Antibody mutations against a DUF2513 domain-containing protein

Target, a bacterial DUF2513 domain-containing protein: MKRDMELIRKLLFAMEDNPCQLAIDGYDKEVVKYHALLLIEGGLLDGKVSNTLENTSAVPSNIHVNRLTWDGHEFLDNIRRDEIWNTIKSEFKGASISTIFSIGKELAEGFAKKKLRSIIGE

Starting antibody Fv, numbered sequentially along each chain: VH: EVQLVESGGGLVQPGGSLRLSCAASGYTFSSYSIHWVRQAPGKGLEWIGGIFPRVGFTIFSPKFKGRFTISADTSKNTAYLQMNSLRAEDTAVYYCARFNGDTGSFYWGQGTLVTVSS VL: DIQMTQSPSSLSASVGDRVTITCRASSSVDSRFLHWYQQKPGKAPKLLIYSVSNLQSGVPSRFSGSRSGTDFTLTISSLQPEDFATYYCQQGFGSKLTSTFGQGTKVEIK

Predicted starting complex, target first:
């Protein structure tokens, strides 16, 4: 199943707001579950996964998200800025979740420095 | 069509400084990173570093960090390579290149020659 | 940084020969970011193969790429006159904030 970057951002926002229901408008349940699994494996969501014995797919039978992790909150704060998110989508869409998390920190720092220079006239 | 045009090359003395320009057209300049790659006469390709114009973030090969600076002016659709403390071994053709979002590879400019000689 | 070591550094071959060029990475490289370029004198590099094995549009099918562990191979199944050039592998930008090139392989007429 292909990773959908727009869904990753939407899912993080949804889990910040209300983790009780793992559903995102316009996305199939199996697609949402797959992305939630990726985010749990990447350390951005805290949650539990389980499979029935009959399930042979990479998508878990059941998944429950408890909350965003500390790293999940930090990542989401960094990607709230469209400049950072659009850079990640265009240049790093193939990188692992942990790589994208690290890059998001560096991009956010660089963006903050650029914005500070423009305010103080540098 | 994506076009990248380097300029600013020429003859410079050892210890001197030079600024190269990469004028970009045919796409939204801020959408993709711009990189600098050099090639000494008869030698291979060497990645120097790049800039993400949307955020102003720069990256460098460890070899070039400290002597070279990369910047961009989004109002002019232009990226820059500032080279300081130039040495004879910096003599090369300097290419600018844009990240290709479809393949993960580079689109290349034509190159500009820098000669560092006393 | 990941070092990319190409072998051989040069070779001589005749039209019709099968040519194999190897690029060895010093550590694991994500296949999505391993590319091959052809460069002729006075010209910028031209993309041949991206992501190990994908042929760039307009590149003849005699070019192919493969991987075994940290060894990446460019093969020309039947060398043509226009294939005499220098070839480079690249660990491309994407999974890491660096990029490196192999030192190049010059393919010459025997």
């Amino acid at each position: 199943m292909k990773r959908d970057m727009e869904l990753i951002r939407k899912l993080l926002f949804a889990m910040e707001d209300n983790p009780c229901q793992l559903a995102i408008d316009g996305y199939d349940k199996e697609v949402v579950k797959y992305h939630a699994l990726l985010l749990i494996e990447g350390g951005l969501l805290d949650g539990k996964v389980s499979n029935t014995l009959e399930n042979t797919s990479a998508v878990p039978s059941n998944i429950h998200v408890n909350r965003l992790t500390w790293d999940g909150h930090e990542f989401l704060d960094n990607i709230r800025r469209d400049e950072i998110w659009n850079t990640i989508k265009s240049e790093f869409k193939g990188a692992s979740i942990s790589t994208i998390f690290s890059i998001g920190k560096e991009l956010a720092e660089g963006f903050a420095k650029k914005k500070l220079r423009s305010i103080i006239g540098e | 069509e994506v076009q990248l045009v380097e300029s600013g090359g020429g003859l410079v003395q050892p210890g001197g400084s030079l600024r190269l320009s990469c004028a970009a057209s045919g796409y939204t300049f801020s959408s993709y990173s711009i990189h600098w790659v050099r090639q000494a006469p008869g030698k291979g390709l060497e990645w120097i570093g790049g800039i993400f114009p949307r955020v102003g973030f720069t990256i460098f090969s460890p070899k070039f960090k400290g002597r070279f600076t990369i910047s961009a002016d989004t109002s002019k659709n232009t990226a820059y390579l500032q080279m300081n403390s130039l040495r004879a071994e910096d003599t090369a053709v300097y290419y600018c290149a844009r990240f290709n979002g479809d393949t993960g590879s580079f689109y290349w400019g034509q190159g500009t020659l820098v000669t560092v000689s006393s | 940084d990941i070092q990319m070591t190409q072998s051989p550094s040069s070779l001589s071959a005749s039209v019709g020969d099968r040519v194999t060029i190897t690029c060895r990475a010093s550590s694991s490289v994500d296949s999505r970011f391993l590319h091959w370029y052809q460069q002729k004198p006075g010209k910028a590099p031209k993309l041949l193969i991206y992501s190990v094995s994908n042929l760039q549009s307009g590149v003849p099918s005699r070019f192919s790429g493969s991987r075994s562990g940290t060894d990446f191979t460019l093969t020309i199944s039947s060398l043509q006159p226009e294939d005499f050039a220098t070839y480079y592998c690249q660990q491309g930008f994407g999974s890491k904030l660096t990029s490196t090139f192999g030192q190049g392989t010059k393919v010459e007429i025997k």

All structures and outcomes here are computed predictions, and none has been confirmed by experiment.

1. What is the expected binding outcome of heavy-chain F99->G? Result: Probably much weaker binding. In the starting design, this CDR-H3 phenylalanine rests against the target's E91; with glycine, no reliable binding arrangement emerges. Losing the ring may both remove a supporting surface and loosen the loop. The starting design remains the incumbent, the best so far.

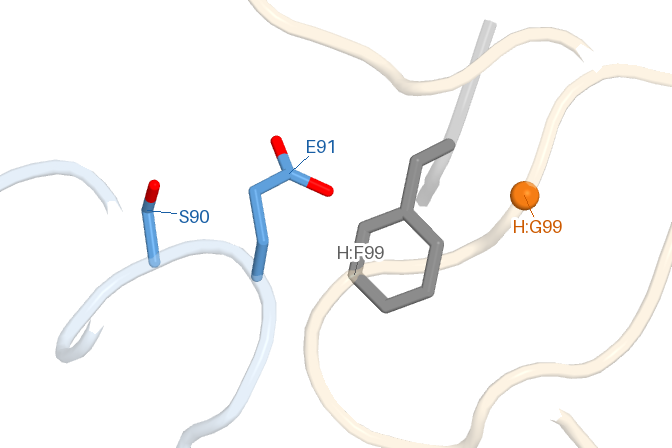
Heavy-chain F99->G near target S90 and E91, with the old side chain gray, the new one orange and target residues blue. Throughout, dashed lines are the polar contacts of just the one model drawn; only those that persist from model to model count as bonds in the text.

2. Compare light-chain F93->L with the incumbent: which is predicted to bind more tightly? Result: The mutant, which becomes the incumbent. Both side chains touch the target's F92 from CDR-L3, so the difference may lie with other residues settling around the smaller leucine. Heavy-chain Y32 now reaches target E91, heavy-chain F52 reaches L107 and heavy-chain F99 reaches F92, although heavy-chain V55 leaves E83 and I84.

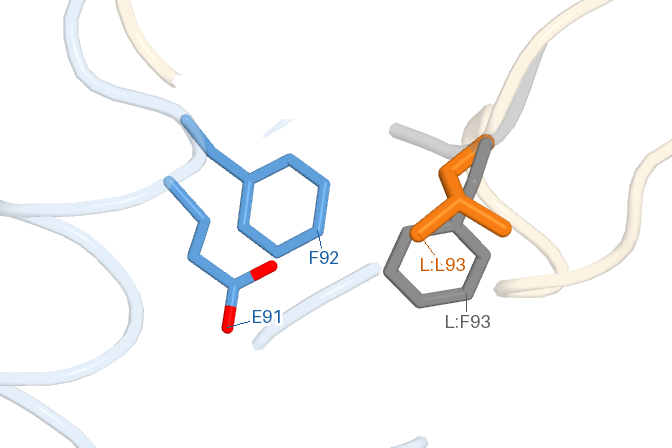
Light-chain F93->L near target E91 and F92, with the old binder laid onto the new pose.

3. Is light-chain L93->E likely to harm binding? Result: Yes, it is likely harmful. Glutamate still touches the target's F92 but brings a negative charge close to its E91, and repulsion is a plausible cause. The salt bridge between heavy-chain D102 and target K93 also disappears. Leucine stays.

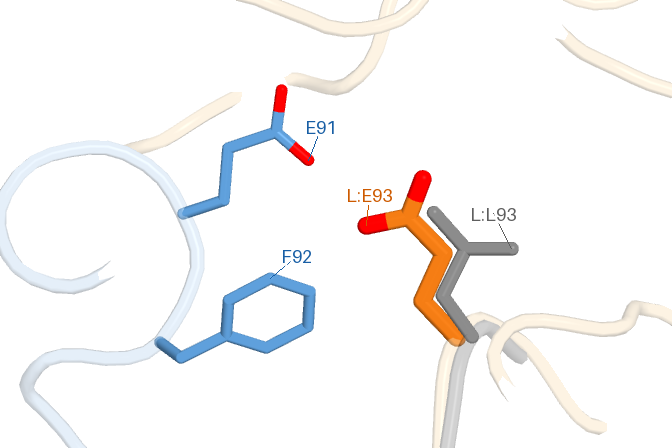
Light-chain L93->E near target E91 and F92.

4. Characterise the predicted binding outcome of heavy-chain G101->M. Result: Impaired binding. This CDR-H3 glycine only grazes the target's S90, E91 and K93. Methionine leans on S90, but heavy-chain Y32, F52 and F99 lose the contacts gained in design 2, suggesting that the added side chain disturbs how the loops sit. Glycine stays.

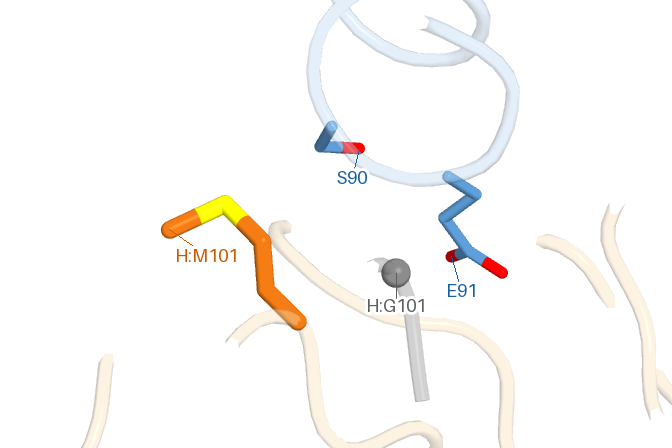
Heavy-chain G101->M near target S90 and E91.

5. What do heavy-chain S33->Y and F52->K, with light-chain K96->H, do to the modelled strength of the complex? Result: They weaken it greatly. Heavy-chain S33 had hydrogen-bonded to the target's E91, heavy-chain F52 had covered E91, F92 and L107, and light-chain K96 had merely brushed E106. The mutant has no dependable pose. Crowding E91 or putting a charge against hydrophobic residues could be responsible, but the effects cannot be separated. All three are dropped.

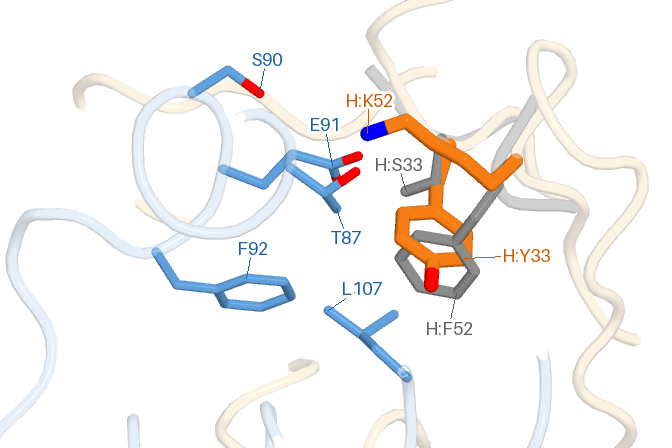
Heavy-chain F52->K and S33->Y near target T87, S90, E91, F92 and L107, with the variant laid onto the earlier design's pose.

6. If the binder carried heavy-chain F99->N with light-chain D30->Y and L97->Y, would its predicted binding get stronger? Result: No, it would weaken. Heavy-chain N99 trades the ring's contact with target E91 and F92 for a hydrogen bond to E91. Light-chain Y30 touches target S96 but gives up the aspartate's hydrogen bond to T99. Light-chain Y97 keeps target F92, I103 and E106 but loses L107. Any of these trades could be costly, and none is kept.

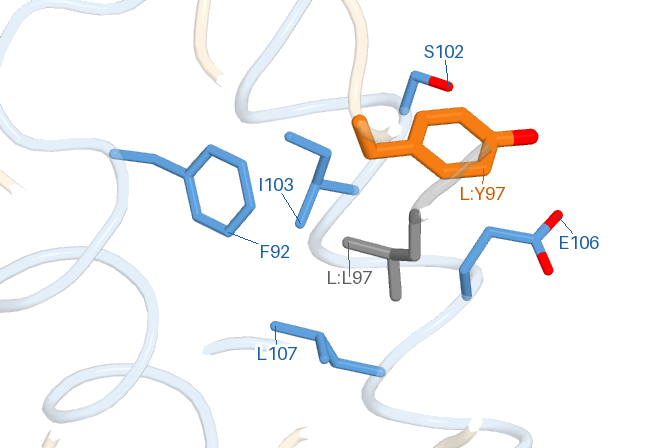
Light-chain L97->Y near target F92, S102, I103, E106 and L107.

7. What is the expected binding outcome of light-chain L93->A? Result: Probably unchanged binding. Alanine scarcely reaches the target's F92, while light-chain D30 gains contact with target A95 and a hydrogen bond to the S96 backbone, perhaps compensating. Bulk seems dispensable at this position. The incumbent keeps leucine.

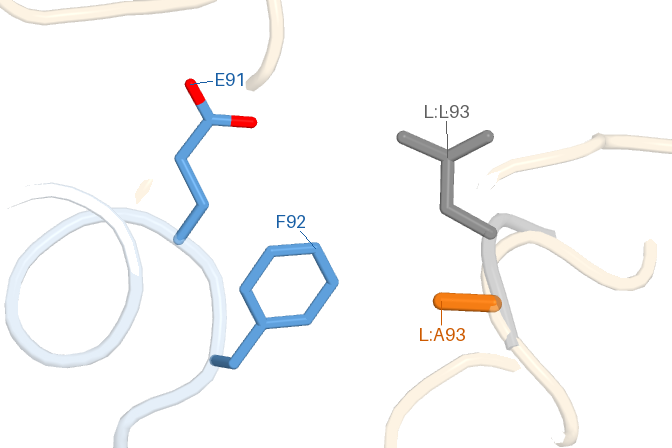
Light-chain L93->A near target E91 and F92.

8. Compare heavy-chain F52->Q with the incumbent: which is predicted to bind more tightly? Result: The incumbent, by a wide margin. The CDR-H2 phenylalanine spans the target's E91, F92 and L107, whereas glutamine rests only on T87. New hydrogen bonds from heavy-chain P53 and R54 do not make up the loss. A flexible polar side chain is probably a poor cover for this largely hydrophobic patch, and F52 stays.

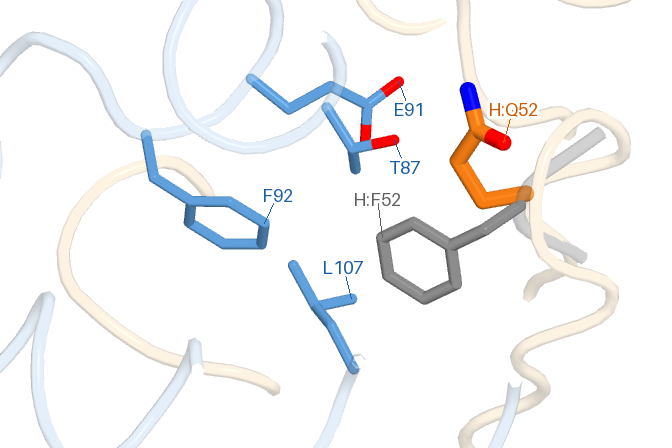
Heavy-chain F52->Q near target T87, E91, F92 and L107.

9. Is light-chain S95->M likely to harm binding? Result: Yes, it is likely harmful. This CDR-L3 serine lightly skirts the target's T99, S102, I103 and E106. Methionine settles on T99, but light-chain F33 loses target A95 and light-chain L97 loses L107. The longer side chain may nudge its neighbours away. Serine stays.

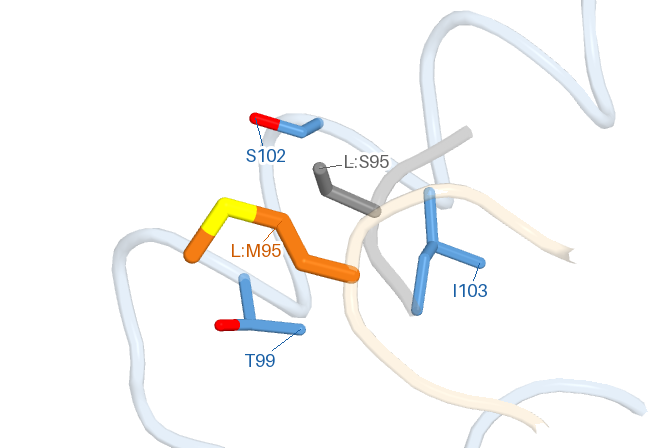
Light-chain S95->M near target T99, S102 and I103.

10. Characterise the predicted binding outcome of heavy-chain S31->T and F52->L with light-chain S95->Q. Result: Severely impaired binding. Heavy-chain T31 preserves the backbone hydrogen bond to target S90, and light-chain Q95 only grazes T99. Heavy-chain L52 touches target T87 and E91 but misses F92 and L107. Given design 8, the missing ring is the leading suspect, though this combination cannot prove it. The incumbent stands.

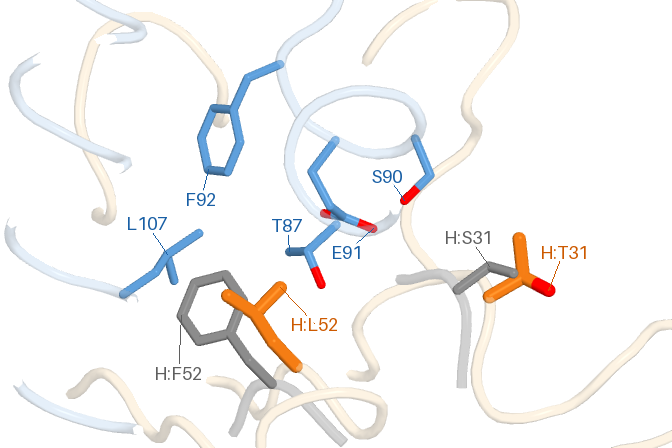
Heavy-chain F52->L and S31->T near target T87, S90, E91, F92 and L107.

11. What does heavy-chain V55->L do to the modelled strength of the complex? Result: It strengthens it. Valine at this CDR-H2 position reaches only the target's F111; leucine also reaches E83, I84 and L107, and heavy-chain F52 picks up T87. The extra length appears to fill a mostly hydrophobic helical surface better. This design becomes the incumbent.

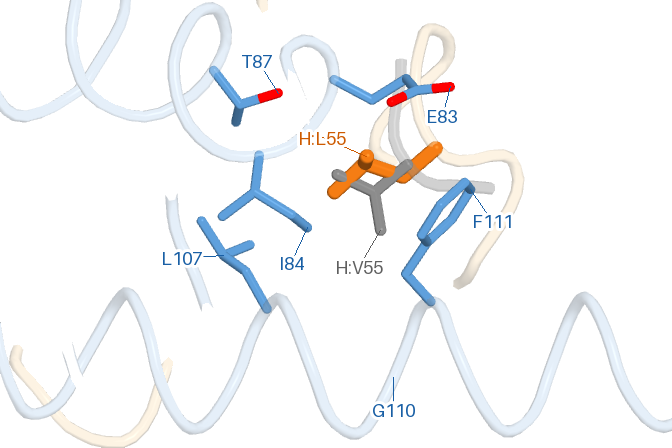
Heavy-chain V55->L near target E83, I84, T87, L107, G110 and F111.

12. If the binder carried heavy-chain L55->F and G101->F with light-chain G94->E, would its predicted binding get stronger? Result: No, it would stay about the same. Heavy-chain F55 adds target T87 to leucine's contacts, heavy-chain F101 lies against S90 and E91, and light-chain E94 finds no lasting partner where glycine had brushed I103. The pose shifts, and heavy-chain S31 and Y32 let go of target S90. Gains and losses may cancel, and none of the mutations is kept.

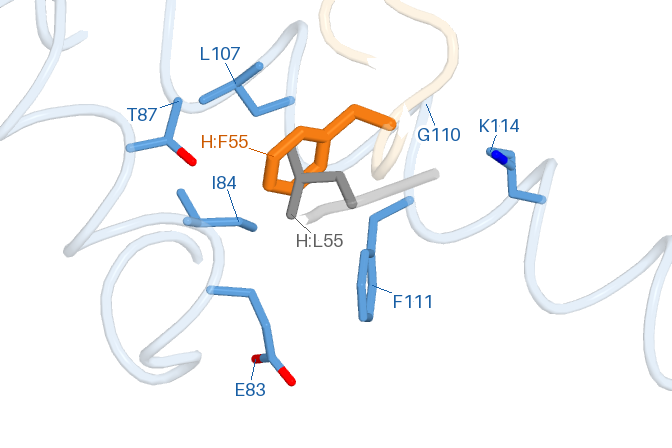
Heavy-chain L55->F near target E83, I84, T87, L107, G110, F111 and K114.

13. What is the expected binding outcome of heavy-chain R54->L with light-chain R32->Y and K96->S? Result: Probably improved binding. In CDR-L1, light-chain Y32 keeps arginine's contacts with target G94 and A95, adds F92 and hydrogen-bonds to the E91 backbone. Heavy-chain L54 keeps target E83 but loses N86, and light-chain S96, like the lysine, hardly meets E106. Tyrosine's ring and hydroxyl offer an attractive explanation, but no mutation is tested alone. All three enter the incumbent.

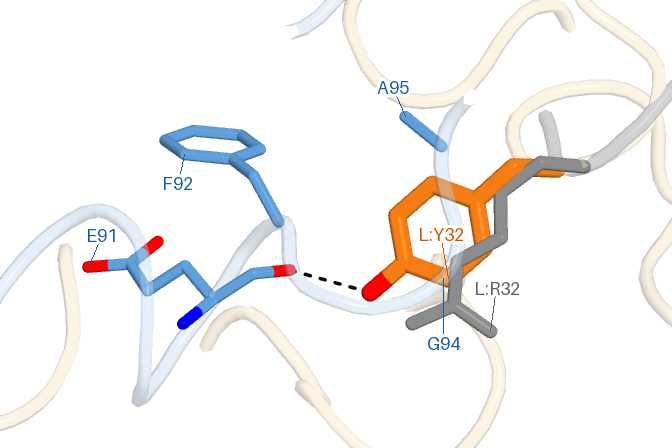
Light-chain R32->Y near target E91, F92, G94 and A95.

14. Compare heavy-chain F57->L and G101->R plus light-chain S96->V with the incumbent: which is predicted to bind more tightly? Result: The incumbent. Heavy-chain L57 retains target L107 and G110 but loses K114, heavy-chain R101 presses on S90, and light-chain V96 remains marginal at E106. The salt bridge from heavy-chain D102 to target K93 breaks. Either the smaller residue at 57 or the bulky, positive one at 101 could contribute. The set is dropped.

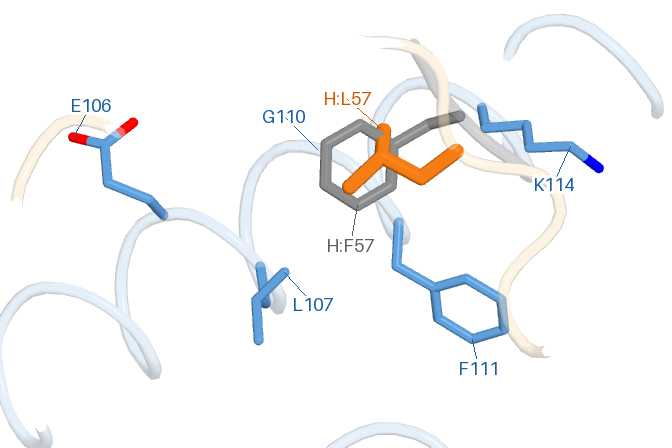
Heavy-chain F57->L near target E106, L107, G110, F111 and K114.

15. Is heavy-chain G101->D likely to harm binding? Result: Yes, it is likely harmful. Unlike glycine, aspartate forms a salt bridge with the target's K93, but heavy-chain D102 loses its own, so the pairing merely moves. Heavy-chain F99 also leaves target F92, and light-chain Y32 loses its hydrogen bond to E91. As with methionine, replacing glycine seems to unsettle nearby contacts. Glycine stays.

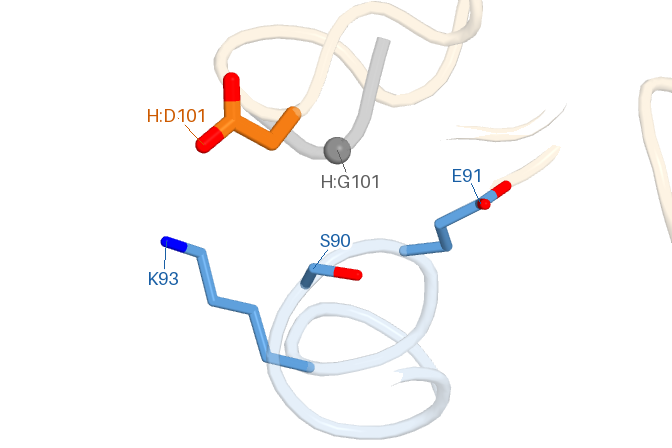
Heavy-chain G101->D near target S90, E91 and K93.

The best design overall is design 13, which has a confidently modelled interface and is predicted to bind far better than the start. It carries heavy-chain R54->L and V55->L with light-chain R32->Y, F93->L and K96->S.

Its sequence: VH: EVQLVESGGGLVQPGGSLRLSCAASGYTFSSYSIHWVRQAPGKGLEWIGGIFPLLGFTIFSPKFKGRFTISADTSKNTAYLQMNSLRAEDTAVYYCARFNGDTGSFYWGQGTLVTVSS VL: DIQMTQSPSSLSASVGDRVTITCRASSSVDSYFLHWYQQKPGKAPKLLIYSVSNLQSGVPSRFSGSRSGTDFTLTISSLQPEDFATYYCQQGLGSSLTSTFGQGTKVEIK

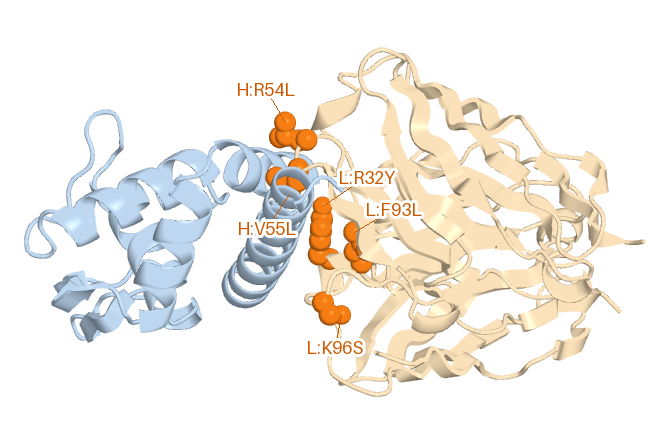
The whole final complex, with the target pale blue, the binder pale orange and side chains that differ from the start as orange spheres.

The predictions favor a binder that surrounds the target's E91 and F92 with aromatic rings: heavy-chain F52 and F99 and, less certainly, light-chain Y32. They favor a small, uncharged residue such as leucine or alanine at light-chain 93, and leucine over valine at heavy-chain 55, against target I84, L107 and F111. Heavy-chain F57 and light-chain L97 extend the hydrophobic cover around L107. The best design also keeps polar anchors, whose individual worth is untested: heavy-chain S31 to target S90, heavy-chain S33 to E91, heavy-chain D102 to K93, and light-chain D30 to S96 and T99.

The predictions disfavor removing the rings at heavy-chain 52 and 99 or placing a negative charge at light-chain 93, beside target E91. Heavy-chain G101 and light-chain S95 are best left small, since the contacts that larger residues add there tend to come at the expense of established ones.